The target was a DUF3630 family protein from Gammaproteobacteria.

Target sequence: MTRSVTGRLKEDPKVIVERLVRLADKHDVEFEGDSEKGYAKGKGFHVEYLVVGESCTLTVTKKPLLIPWSLVESQLEKLFND

Starting antibody Fv, with its heavy chain (HC) and light chain (LC) each numbered sequentially: VH: EVQLVESGGGLVQPGGSLRLSCAASGFDISDYKLHWVRQAPGKGLEWVAYIRTRSGKTYYADSVKGRFTISADTSKNTAYLQMNSLRAEDTAVYYCARMDLFISPTLSNEVYWGQGTLVTVSS VL: DIQMTQSPSSLSASVGDRVTITCRASQSIDDDLAWYQQKPGKAPKLLIYSASRLQSGVPSRFSGSRSGTDFTLTISSLQPEDFATYYCQQYETGGPWTFGQGTKVEIK

Modelled complex:
């Protein structure tokens, strides 16, 4: 099961990527990618991102069983609001 | 244009050492993991090692663990494979590769291979 | 290390044949399995990733499937350009990667 969050970039795509890197570091998962696409994977999570123009889509393809989707989606949505 | 260029292969005696280099261009290696994969003459592919250059985390095949060390120098955009205590079975063409595979159908996979460098371990 | 047991090691087939190649993982690898085609003197070419997804530009006669730790590559109607060596590879995150030993597909 997969779920996606799409947000509009207000700034350089590197800003959202750095926020994703910090989130990955907080959860001790590995991050790979550049300002166009990449992923964070580990600890039961797999999140991919794709930047197209001024939009960034974050797709969660795996999450820990006990963590509800609403919490995951809320955490990802915050990456666009900072 | 993404390119990976291996160098440093050659003839070496058993028990010897050799350092391979993988010079990358067209991307920043600090953003990706880099792999070494080898293929002995007439044989199949064998994954050797990779480094996640952002974190410095490394992984090795059991066959090389303790003898080989993968590293990266981001200022030179280059990865290395230090090979110690070489054995005849390490004889192979060594490829540097970048292999980024995604699950989402809208993302393009990125798979790049160098041309390879030959290492021959023989008396 | 996770072992990938690939079979058969070689097979002979005619143009138009249905060809099936299998890999078994020694433990669960989820869908983190790729299939590659390699011709002599060339770098491997990605065919299938995530167990069953077709790489862009690869003909639809190639398909992949999974049942537990058993993975299958199928070529529905073999073409002259498909005579090559095929490898499976597991790429589960957080550990070493592993290739199967390869399957050589030869003309009958």

All structures and effects here were computed rather than measured, each outcome resting on how a model judged the predicted interface.

## Candidate 1: HC 52

We began in CDR-H2 with HC R52→H, which ranked better than the starting design. The arginine had lain against the target's E30 and E32, forming a salt bridge with E32. Histidine gave up that bridge, kept touching E30, and hydrogen-bonded to the backbone of the target's F31. Nearby, HC K33 picked up a salt bridge to E30. A compact polar ring may have suited the edge of this strand better than a long cation did. This candidate became the incumbent, the design to beat.

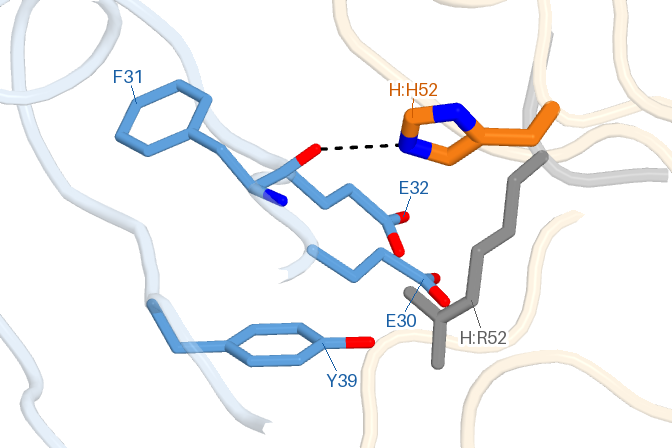
HC R52→H beside the target's E30, F31, E32 and Y39, with the old side chain in gray, the new one in orange and target residues in blue. Throughout, dashed lines are the polar contacts of just the one model drawn; the text goes by what most predictions agree on, which may be fewer bonds.

## Candidate 2: HC 52, 104 and 110

Together, HC H52→Q, HC S104→R and HC E110→Q scored below the incumbent. Glutamine at HC 52 preserved the bond to the target's F31 backbone but let go of E30. In CDR-H3, HC R104 reached the target's T59 and kept its backbone bond to E48, while the serine's additional hydrogen bond to E48 disappeared. HC 110 lost its faint contact with the target's K37. The cost could not be pinned on any one swap, and all were dropped.

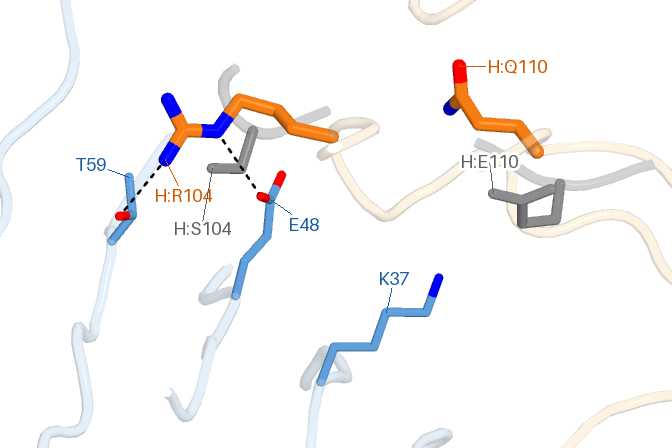
HC S104→R and HC E110→Q, with the target's K37, E48 and T59.

## Candidate 3: HC 100

With HC D100→Y, in CDR-H3, predicted binding was essentially unchanged. The aspartate had sat near the target's E32, negative charge beside negative charge. Tyrosine removed that pairing and rested against E32 and the target's Y39, but HC K33 lost its salt bridge to E32. Gain and loss may have cancelled, and the incumbent stayed.

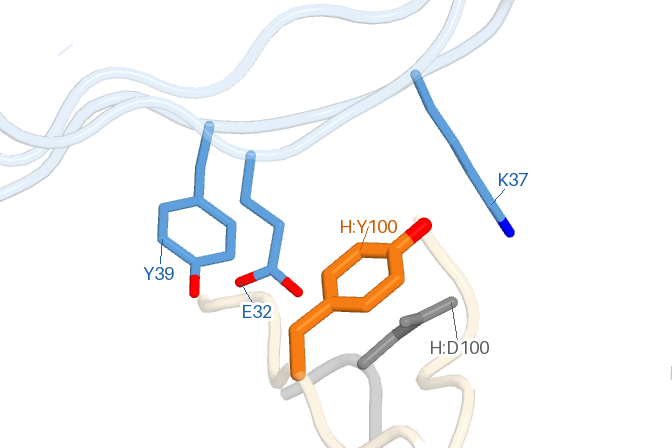
HC D100→Y among the target's E32, K37 and Y39.

## Candidate 4: HC 54

Back in CDR-H2, HC R54→Q was expected to be a weaker binder. Arginine had covered the target's V21, on a helix, and F31, on a strand, whereas the shorter glutamine reached only V21. HC H52 also lost its hold on the target's E30 and the F31 backbone. Arginine's long stem probably helped seat the whole loop, and it was retained.

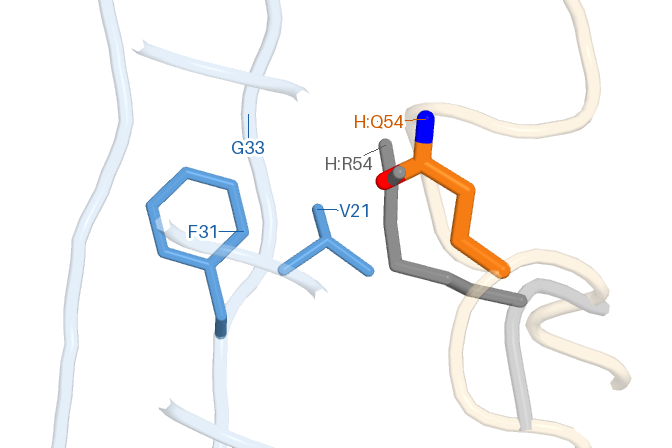
HC R54→Q near the target's V21, F31 and G33.

## Candidate 5: HC 105

HC P105→E improved predicted binding. Here was a CDR-H3 position where neither the old residue nor the new one made lasting contact with the target. The only addition was HC E110 settling against the target's K37. Replacing a rigid proline might have let the loop adjust, but the contacts did not really explain the result. The swap was carried forward.

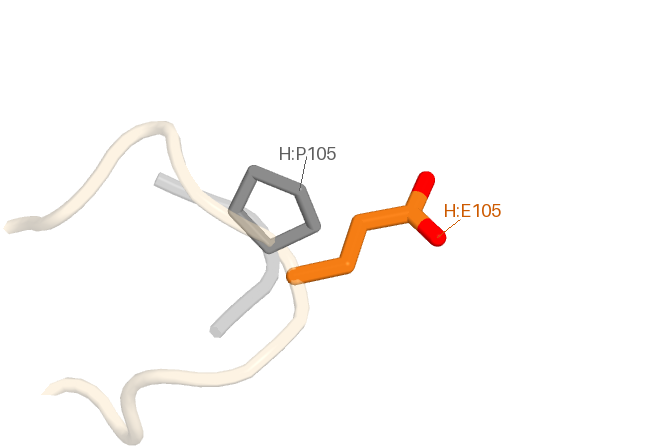
HC P105→E, with no target residue close enough to be drawn.

## Candidate 6: LC 91 and 93

Now to CDR-L3, where the pair LC Y91→D and LC T93→E ranked better than the incumbent. The tyrosine had only grazed the target's K41, and aspartate formed a salt bridge with it. The threonine had touched the target's E30 and K41; glutamate lay along K41 and G42 and made a salt bridge to K62. Acids facing a patch of lysines offered a plausible explanation, although neither swap was tested alone. Both joined the incumbent.

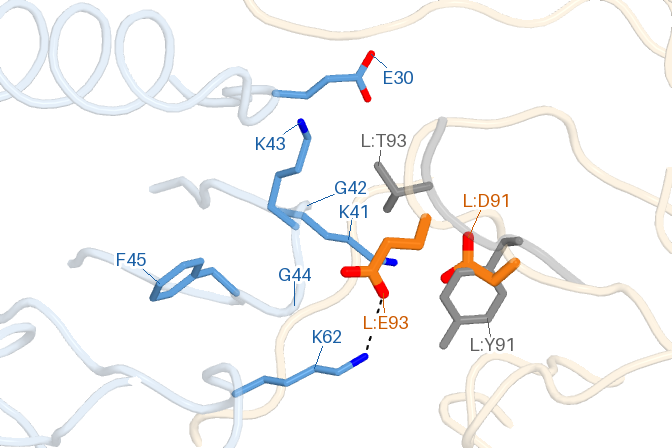
LC Y91→D and LC T93→E, with the target's E30, K41, G42, K43, G44 and K62.

## Candidate 7: HC 103 and 104, LC 94

The combination of HC I103→Q, HC S104→R and LC G94→N scored far below the incumbent. Glutamine at HC 103 kept the backbone bond to the target's E48 but lost isoleucine's packing against T61. HC R104 made a salt bridge with E48 and bonded to the target's T59, at the expense of the serine's hydrogen bonds to E48. LC N94 added a backbone bond to the target's E30, while HC D100 came away from Y39.

Notice that a new salt bridge was no guarantee of progress. HC S104→R had now appeared in two unsuccessful candidates, though never by itself. None of these swaps was kept.

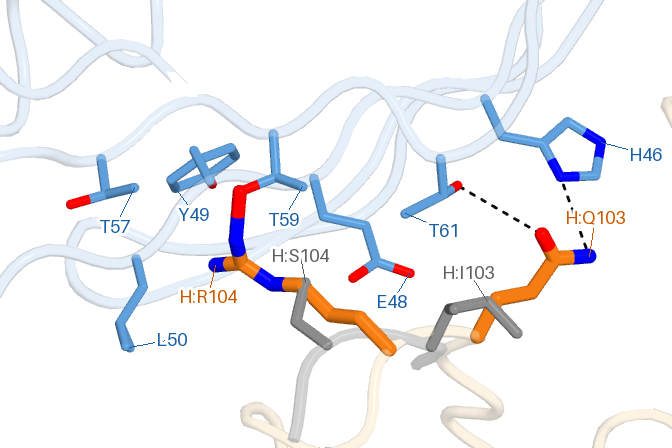
HC I103→Q and HC S104→R, with the target's H46, E48, L50, T59 and T61.

## Candidate 8: HC 100 and LC 93

Predicted binding fell sharply with HC D100→G and LC E93→Q. In the incumbent, HC D100 leaned on the target's Y39 and hydrogen-bonded to it, despite the nearby charge of E32. Glycine left that spot empty. The neutral LC Q93 lost the salt bridge to the target's K62 and the contacts with K41 and G42, bonding instead to the backbone of D28. HC H52 and HC R54 also lost hydrogen bonds along the target's F31 to G33. Either swap could have been responsible, and the incumbent stood.

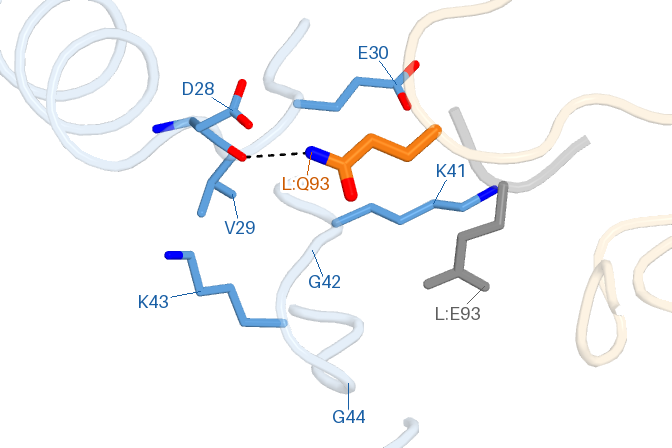
LC E93→Q, with the target's D28, E30, K41, G42 and K43.

## Candidate 9: HC 100

HC D100→Y, tried on the current incumbent, ranked far worse. Tyrosine still touched the target's Y39, but without the aspartate's hydrogen bond and without the packing on E32 it had made earlier. HC H52 lost its bonds to the target's F31 and E32, and HC R54 its bond to the G33 backbone.

So a swap that had been neutral was costly once HC 105, LC 91 and LC 93 had changed. Perhaps the interface now had less room to accommodate a bulky ring. Aspartate stayed.

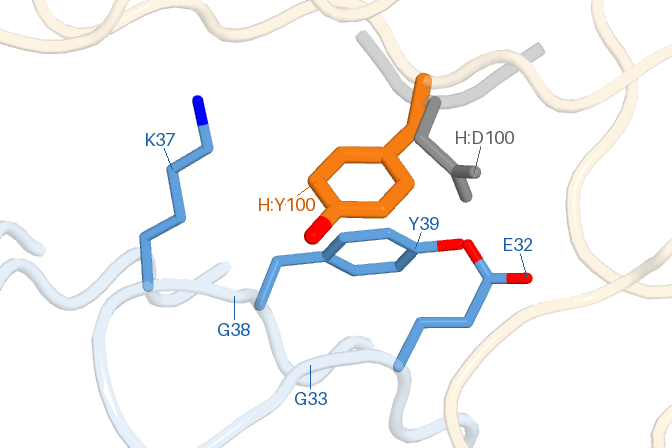
HC D100→Y beside the target's E32, G33, K37, G38 and Y39.

## Candidate 10: HC 32

In CDR-H1, HC Y32→F left predicted binding about where it was. Removing the hydroxyl removed a hydrogen bond to the target's D34, while the ring remained against E32 and G33. That bond apparently contributed little, as can happen when water competes for the same partners. The incumbent kept its tyrosine.

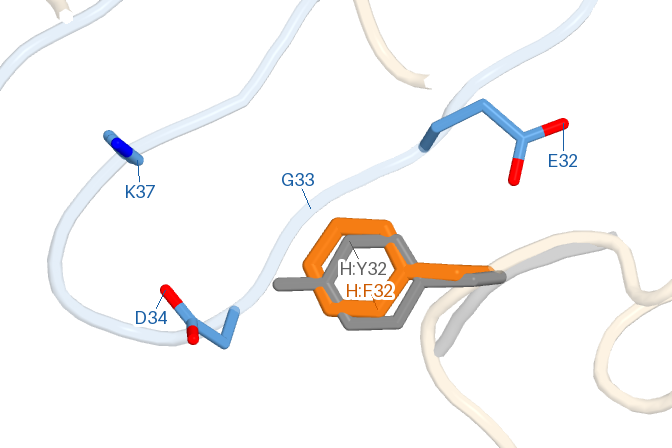
HC Y32→F, with the target's E32, G33, D34 and K37.

## Candidate 11: HC 52 and 54, LC 30

A candidate carrying HC H52→V, HC R54→F and LC D30→L was expected to be a much weaker binder. The model could not place it reliably on the target, so there were no new contacts to read. We could only see what had been at stake: HC H52's hydrogen bonds to the target's F31 and E32, HC R54's bond to the G33 backbone, and a salt bridge from LC D30, in CDR-L1, to K62. Hydrophobic side chains could supply none of these, which likely mattered. The candidate was set aside.

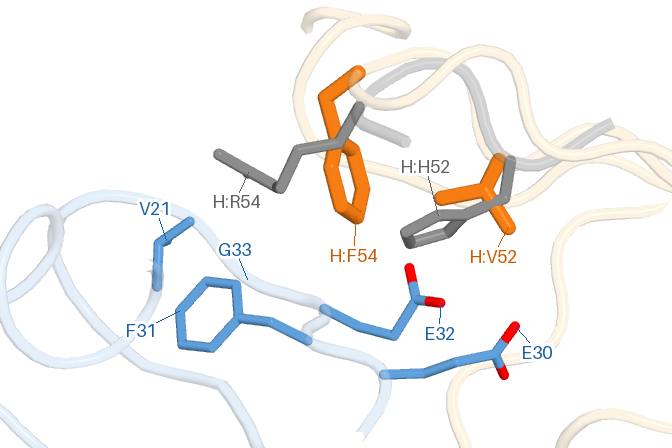
HC H52→V and HC R54→F laid onto the earlier design's pose, with the target's V21, E30, F31, E32 and G33.

## Candidate 12: HC 50 and 100, LC 92

HC Y50→M, HC D100→L and LC E92→Y together scored above the incumbent. Leucine at HC 100 fitted against the target's E32 and Y39, giving up a hydrogen bond but removing the like-charge pairing. It may have filled the space without tyrosine's bulk.

The other swaps did little directly. HC 50, in CDR-H2, lost a marginal contact with the target's E30, and LC 92, previously out of contact, just brushed K62. Yet HC K33, HC H52 and HC Y59 all gained contacts with E30, while CDR-H1 loosened from the target's D34. The credit belonged to the set, which was carried forward whole.

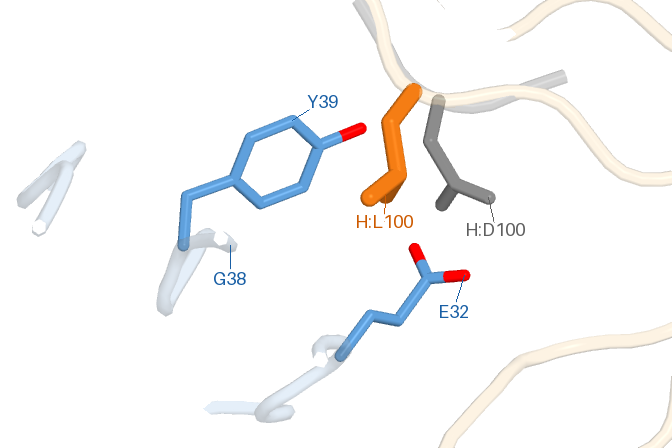
HC D100→L against the target's E32, G38 and Y39.

## Candidate 13: HC 52

On its own, HC H52→I greatly reduced predicted binding. Isoleucine still touched the target's E30, but its side chain could not hydrogen-bond to the F31 backbone. HC Y59's bond to E30 also went, as did LC E93's bond to the target's K43 backbone. Taken with the arginine, glutamine and valine versions, this suggested that the site favored both the F31 bond and the E30 contact, and only histidine had supplied the two together. It remained.

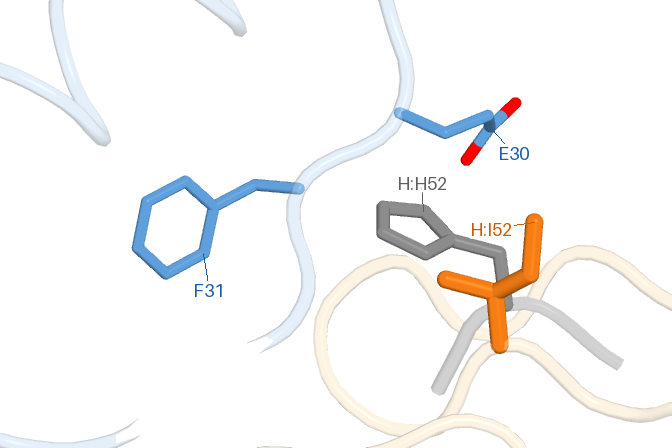
HC H52→I next to the target's E30 and F31.

## Candidate 14: HC 31

HC D31→E, in CDR-H1, ranked worse. The backbone-to-backbone bond with the target's G33 survived, but the longer side chain now pressed against the target's D34, bringing two negative charges together. That repulsion probably outweighed the contacts gained elsewhere, and the swap was not adopted.

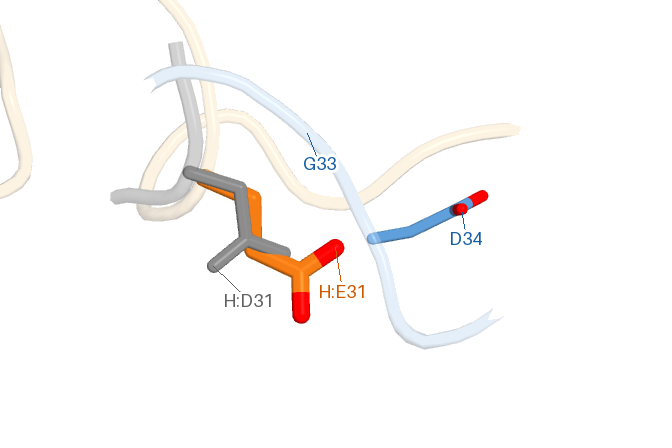
HC D31→E by the target's G33 and D34.

## Candidate 15: HC 102

With HC F102→K, in CDR-H3, the design scored far below the incumbent. Phenylalanine had spread across the target's K37, G38, Y39 and E48, and lysine held on to Y39 alone. The damage ran along the loop: HC I103 left the target's T61, HC L107 left L50, and HC S108 lost its backbone bond to K37. The flat ring seemed to anchor CDR-H3 in a way that a flexible, charged chain could not. Phenylalanine was kept.

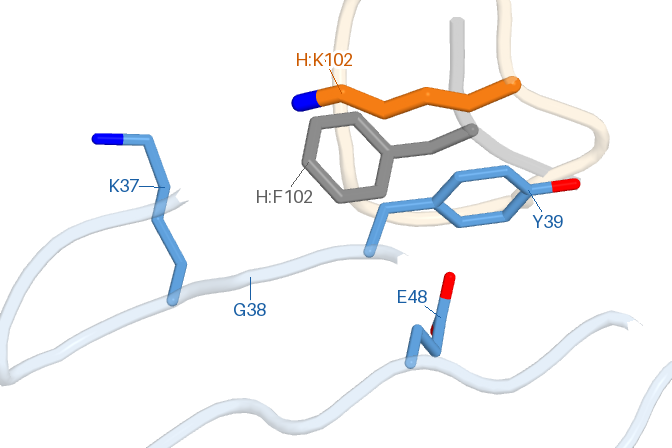
HC F102→K, with the target's K37, G38, Y39 and E48.

## The design and its lessons

The best design overall was candidate 12, which ranked far better than the start and had a confidently predicted interface. It carried HC Y50→M, HC R52→H, HC D100→L and HC P105→E, along with LC Y91→D, LC E92→Y and LC T93→E.

Final sequence: VH: EVQLVESGGGLVQPGGSLRLSCAASGFDISDYKLHWVRQAPGKGLEWVAMIHTRSGKTYYADSVKGRFTISADTSKNTAYLQMNSLRAEDTAVYYCARMLLFISETLSNEVYWGQGTLVTVSS VL: DIQMTQSPSSLSASVGDRVTITCRASQSIDDDLAWYQQKPGKAPKLLIYSASRLQSGVPSRFSGSRSGTDFTLTISSLQPEDFATYYCQQDYEGGPWTFGQGTKVEIK

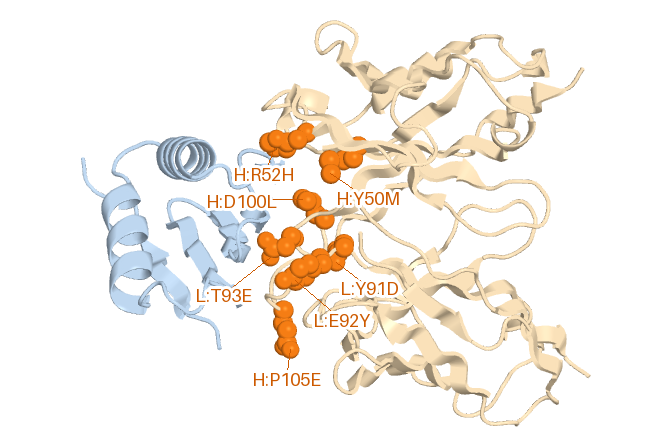
The whole final complex, with the target in pale blue, the binder in pale orange and the side chains that differ from the start as orange spheres.

So what did this target want? Along its acidic E30 to G33 strand, the predictions favored polar partners: histidine at HC 52 to bond with the backbone, supported by lysine at HC 33 and tyrosine at HC 59. They also preferred the long arginine at HC 54, reaching the target's V21.

Across the target's K37 to Y39 and E48, they favored an aromatic ring at HC 102. The best design surrounded it with leucine at HC 100, isoleucine at HC 103 and a small hydrogen-bonding serine at HC 104, though those choices were supported only by combined swaps. Facing the target's K41 and K62, acids at LC 30, 91 and 93 appeared to suit, with the same caution. Glutamate was preferred to proline at HC 105, for reasons that stayed unclear.

The predictions argued against a branched hydrophobic residue at HC 52, glutamine at HC 54, lysine at HC 102, tyrosine at HC 100 in the later background, and a longer acid at HC 31, where it approached the target's D34.